The starting design is an 86-residue minibinder that lays a small β-sheet and its loops against bacterial molybdenum cofactor biosynthesis protein E.

Target: MYIEITGRPISLEDVLEKLDMRGLGGLVTFAGVARPTDAQGRPLSHLEYEAYTEMAYAEIEKLCREIEHRWGVTQIAVLHRVGRVEIGQPSVIIAVASTHRAEAFAACRYAIDTLKERVPIWKKEVPLLSKAPTLGV

Starting binder: MLIAKKFIGRDKKTGKELEGSLAYNPESSDDDSNLWIQVKDAKTGEIVASLKAKSEEQQEELKKLFEEAKKSGDLSKLIEYVEKNQ

Co-folded model of the target and the binder:
């Protein structure tokens, strides 16, 4: 397993480099990407993420061990960004590799759903303030 | 801003040395509850119990139980509450 909580940009390439695909035939990834609007359609400037890193890491590690026990999957990478995340950038990337696709899909879905439910990482949606009026004069 | 507290105590029922942690962020854009409790084995770092508060009432009860455990050094009641309310 590979777990990283970082202030630096994350990419799918970085995540996949952490996995050993030898002998495995399924790879499933999830990327949570910063959307330009909130749930009410209001425009956002960016997202800010904050984590209590010790607590968050322990929860993600526990989650990864649950996946290993339940599906026999050991090739799991979870990268979560903290700090400022620009619109269109990933805030979280999860990759799961397994012998066959069924385990990879099940484990990846469980990983992201459980991460959202159990891992103490806080999101702040920063509103895009209205532009100063354009003087039509 | 993140508010975090932790202390070392014990489950007096088992004798296990534990680390209790509480964290919340009042500026979060998420739900009406933003508080987590985590209890870990102090030696291994393995989670013994954890819970995200599901309501303001549960948040206040968890804060109370956390402070009581910090004063007494005994996490057994906090763990019992967390396990019952998962």

Binder L2, A4 and A23 gather around target Y52, while binder W36 lies along the target's R118 to W122 stretch. On a target helix, binder I47 meets A58, E59 and K62, and binder Q38 and S50 hydrogen-bond to E59. Every structure and outcome here is computed, a model's prediction of binding rather than a measurement. Each variant is compared with its parent, the best design so far.

We begin with L2F and I47F, a predicted loss. Binder F2 keeps the leucine's contacts, but F47 retains only target K62, giving up A58 and E59. The ring may fit that helix surface poorly, though either substitution could be responsible.

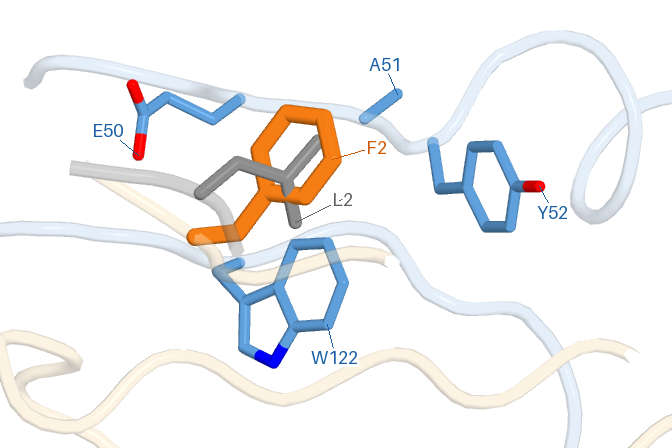
L2F beside target E50, Y52 and W122, with the old side chain gray, the new one orange and target residues blue, as in all close-ups. Throughout, dashed lines are the polar contacts of just the one model drawn; a bond that most other predictions lack is treated as absent in the text.

K52W with E61K comes out ahead in the prediction. On the binder's fourth strand, K52 only grazed target E117, whereas tryptophan spreads along E117 to W122 and hydrogen-bonds to the V119 backbone. A broad ring plausibly suits this largely nonpolar stretch, and binder position 61 has no steady contact either way. Both substitutions carry forward.

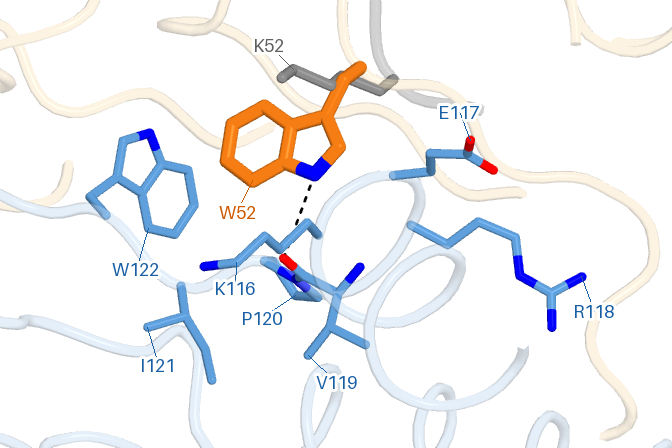
K52W beside the target stretch from K116 to W122.

A4G and I47V give a large predicted loss. Binder V47 keeps the isoleucine's partners, while G4, on the first strand, trades packing against target Y52 for a backbone hydrogen bond. Glycine may loosen the strand, and the bond from binder N34 to target W122 also disappears.

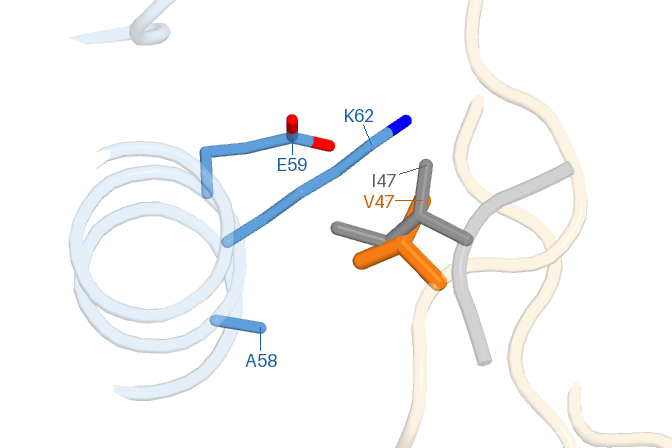
I47V beside target A58, E59 and K62.

With E19Q and W52I, the design falls far behind in the prediction. Binder Q19 gains a hydrogen bond to target E54, but I52 touches only R118 and loses the tryptophan's backbone bond. Isoleucine is nonpolar but probably too short to span this stretch.

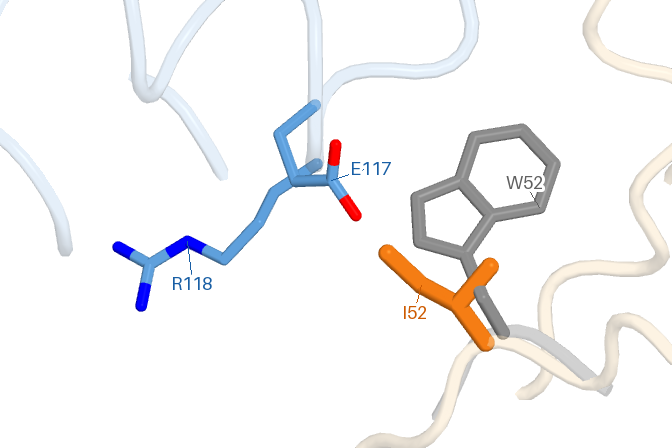
W52I near target E117 and R118, with the old binder laid onto the new pose.

Next, S21T and W36F bring a large predicted gain. On the binder's second strand, threonine's extra methyl group accompanies firmer contact with target Y52 and M55. On the third, F36 gives up target Y52 and the bond to R118's backbone but keeps M55, E59, P120 and W122. The smaller ring may fit more comfortably, though the credit cannot be divided. Both join the parent.

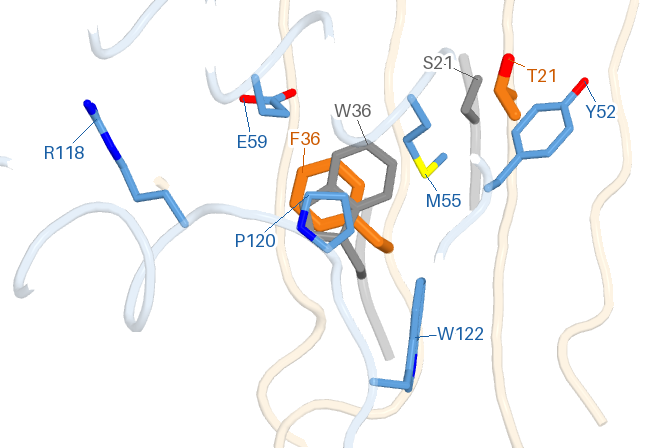
W36F and S21T among target Y52, M55, E59, R118, P120 and W122.

L2F paired with E27P produces a large predicted loss. Binder F2 misses target W122, and loop residue P27 loses a glancing contact with target K124. Binder A23 and N34 also let go of W122, so proline may be reshaping the nearby loop.

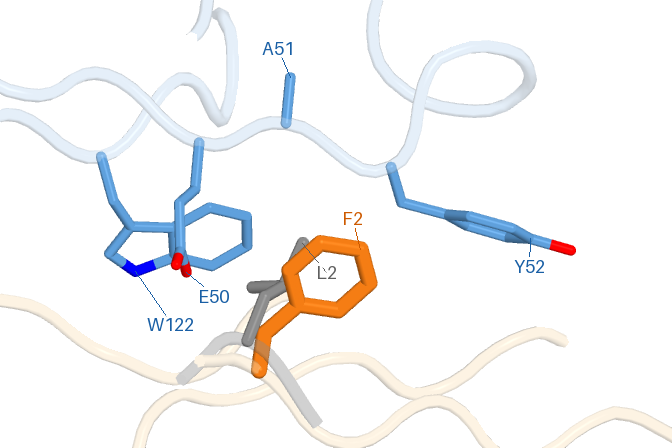
L2F beside target E50, A51, Y52 and W122.

S29N and F36M come out far behind in the prediction. Binder S29 hydrogen-bonded to the backbone of target K123 and E125, and asparagine holds neither. Binder M36 keeps the ring's partners, so the cost may lie in the released loop or in methionine's greater flexibility.

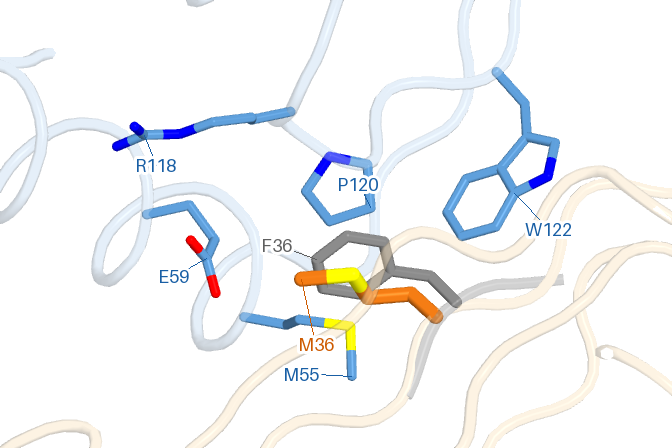
F36M beside target M55, E59, P120 and W122.

For L2Q with S28V, the result is a predicted loss. Binder Q2 hydrogen-bonds to the target backbone from E50 to Y52 but stops packing against E50 and W122. Binder V28 leans on W122 more than serine did. The new polar bonds apparently do not make up for the leucine.

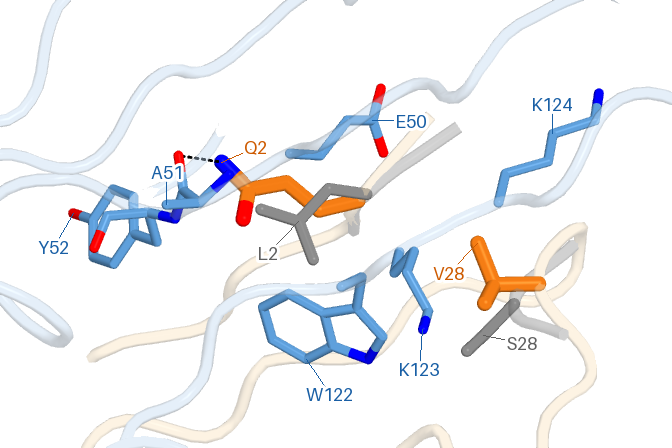
L2Q and S28V near target E50 to Y52 and W122 to K124.

K5Y and W52K make for a large predicted loss. Binder position 5 has no steady target contact before or after. The restored lysine merely brushes target K116 and E117, abandoning R118, V119, P120 and W122, which again points to the tryptophan's value.

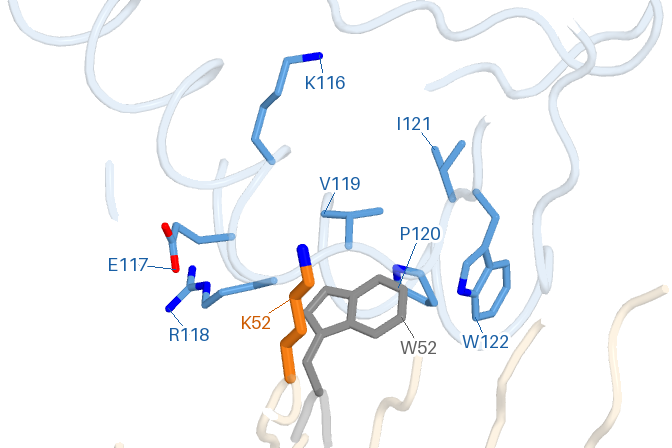
W52K beside target K116 to W122.

Combining L2Y with I47K leaves the design far behind in the prediction. Binder Y2 keeps the leucine's partners and adds a backbone bond to target E50. Binder K47, however, leaves target A58, E59 and K62 and lies near R118, where like charges may repel.

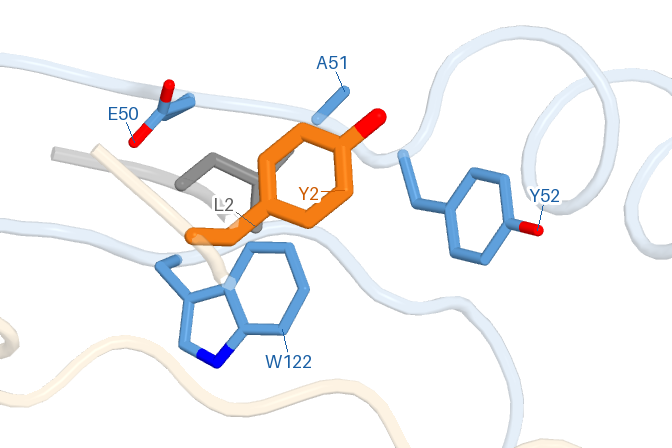
L2Y beside target E50, A51, Y52 and W122.

L2F and N34L register a predicted loss. Binder F2 drops target E50, and loop residue L34 only skims target W122, without asparagine's backbone hydrogen bond. Binder F36 also loses W122, suggesting that N34 helps hold this region in place.

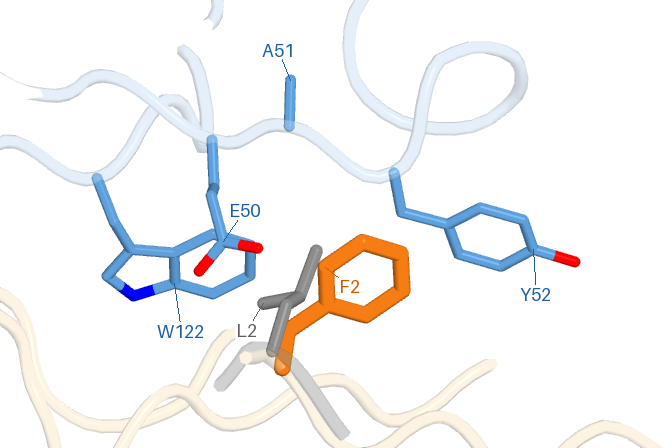
L2F near target E50, A51, Y52 and W122.

A large predicted loss follows L2R with I47N. The parent's leucine touches target E50 to Y52 and W122, and its isoleucine the helix, but the model cannot place this variant reliably. Losing both nonpolar side chains is a plausible cause, with no new contacts to confirm it.

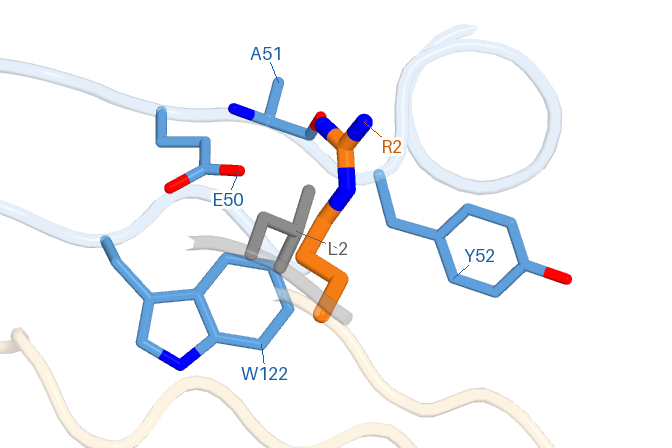
L2R with target E50, A51, Y52 and W122.

A4G together with F36M lands far behind in the prediction. Without its methyl group, binder position 4 scarcely reaches target Y52, and binder M36 misses target W122. Both changes thin the packing against the target's aromatic rings, so either could contribute.

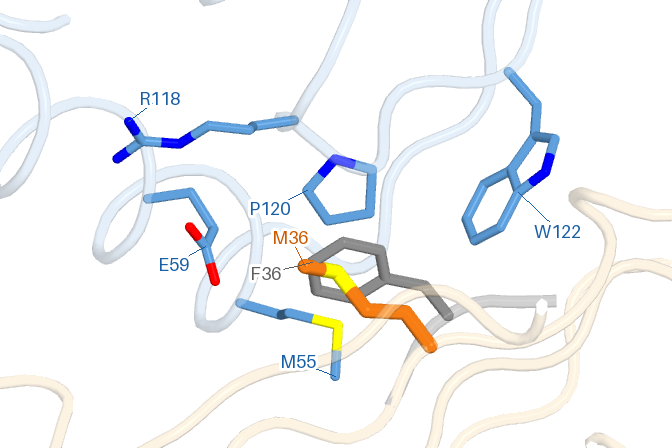
F36M among target M55, E59, P120 and W122.

K40R and W52Y yield a predicted loss. Binder R40, on the third strand, settles against target A58. The binder's new tyrosine holds only target R118, losing V119, P120, W122 and the backbone bond to E117. An aromatic ring alone seems insufficient without tryptophan's breadth.

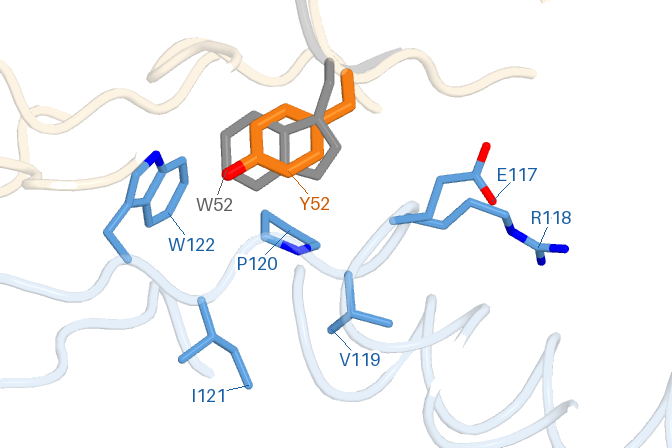
W52Y beside target E117 to W122.

Y24F with W52R comes out behind in the prediction. Binder position 24 stays marginal to target W122. Binder R52 keeps the backbone bond to target E117 and adds a salt bridge there, but leaves R118, V119, P120 and W122. The charge pair seems not to repay that lost packing.

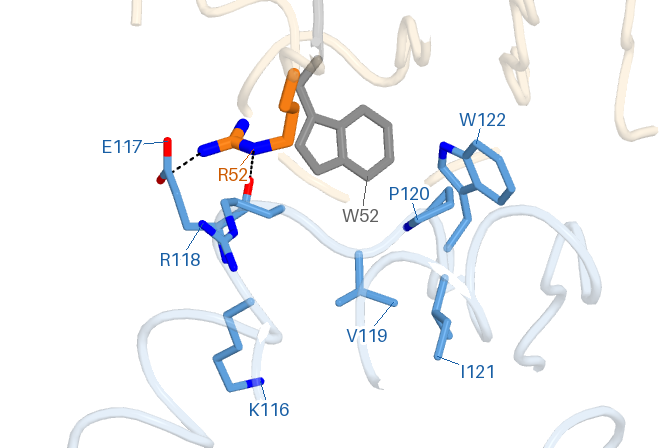
W52R beside target E117 and the stretch running to W122.

L2A and K40P amount to a large predicted loss. Binder A2 loses target A51 while forming backbone bonds to E50 and Y52. Binder P40 gives up only faint contacts with target E54 and A58, but proline lacks a backbone NH and may distort the strand that carries F36.

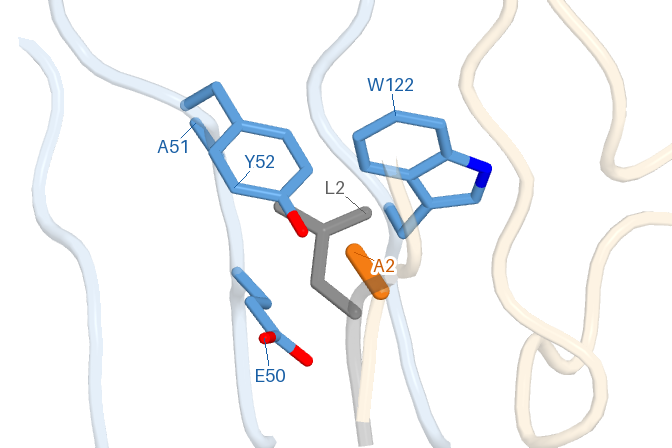
L2A beside target E50, A51, Y52 and W122.

L18V with E56K is a predicted gain. Neither position, on the binder's second strand and helix respectively, touches the target steadily before or after. Binder K6 gains a salt bridge to target E54, but several losing variants had that too, so the contacts do not explain the result. Both substitutions are kept.

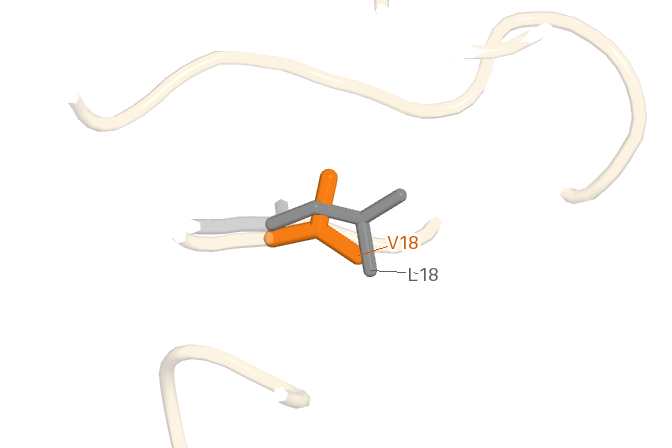
L18V, with no target residue close enough to be drawn.

L2R and A23W fall far behind in the prediction. Binder L2 rested against target E50, A51 and W122, and binder A23 against M55 and W122, but the variant has no dependable placement. Tryptophan may crowd the alanine's space, although arginine at position 2 has accompanied this uncertainty before.

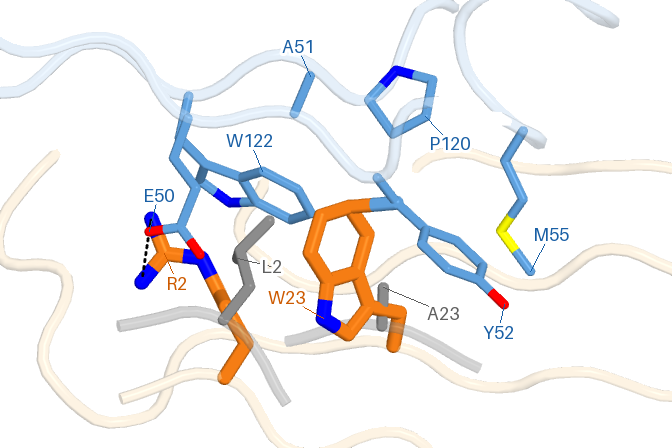
L2R and A23W with target E50 to Y52, M55, P120 and W122.

L22Q with K40M gives a predicted loss. Binder position 22 remains on the fringe of target M55, and M40 keeps only a light touch on target A58. These contacts explain little; replacing a strand leucine with glutamine might disturb the binder's own fold.

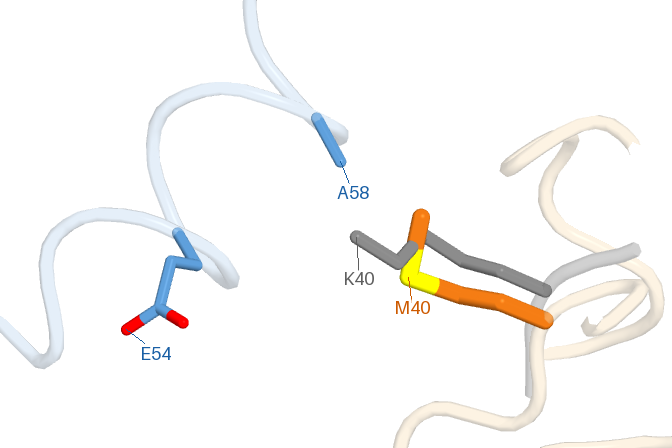
K40M near target E54 and A58.

The best design overall carries L18V, S21T, W36F, K52W, E56K and E61K. It comes out far ahead of the start in the prediction, with a confidently modelled interface.

Final binder: MLIAKKFIGRDKKTGKEVEGTLAYNPESSDDDSNLFIQVKDAKTGEIVASLWAKSKEQQEKLKKLFEEAKKSGDLSKLIEYVEKNQ

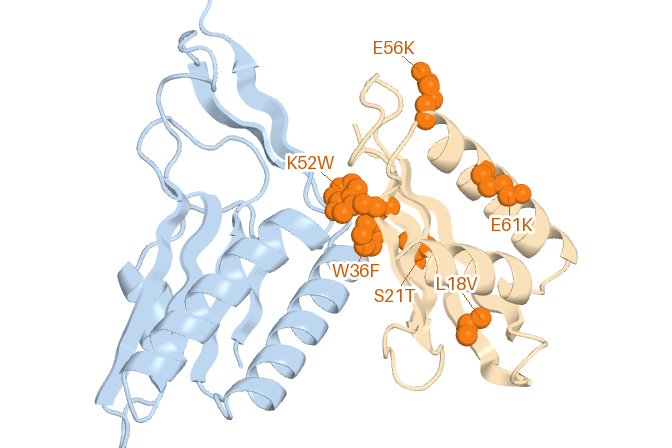
The final complex, with the target pale blue, the binder pale orange and side chains that differ from the start as orange spheres.

So what does this target want? The predictions favor well-fitted nonpolar cover over its Y52, M55, P120 and W122. The strongest evidence is for tryptophan at binder position 52, spanning the R118 to W122 stretch and bonding to the target backbone; variants with lysine, arginine, isoleucine or tyrosine there all trail. Beside it, they favor phenylalanine at binder position 36 and threonine at 21, both against target M55.

The favored binder also keeps leucine at 2, alanines at 4 and 23, and isoleucine at 47 against the target helix. Polar contacts complete the interface: binder N34 to target W122, binder Q38 and S50 to target E59, and binder K6 to target E54.

The predictions argue against glycine or proline in the contacting strands, methionine at binder position 36, positive charge at 2 or 47, and trading broad packing for an extra hydrogen bond or salt bridge. Because substitutions always came in pairs, each of these preferences remains an inference.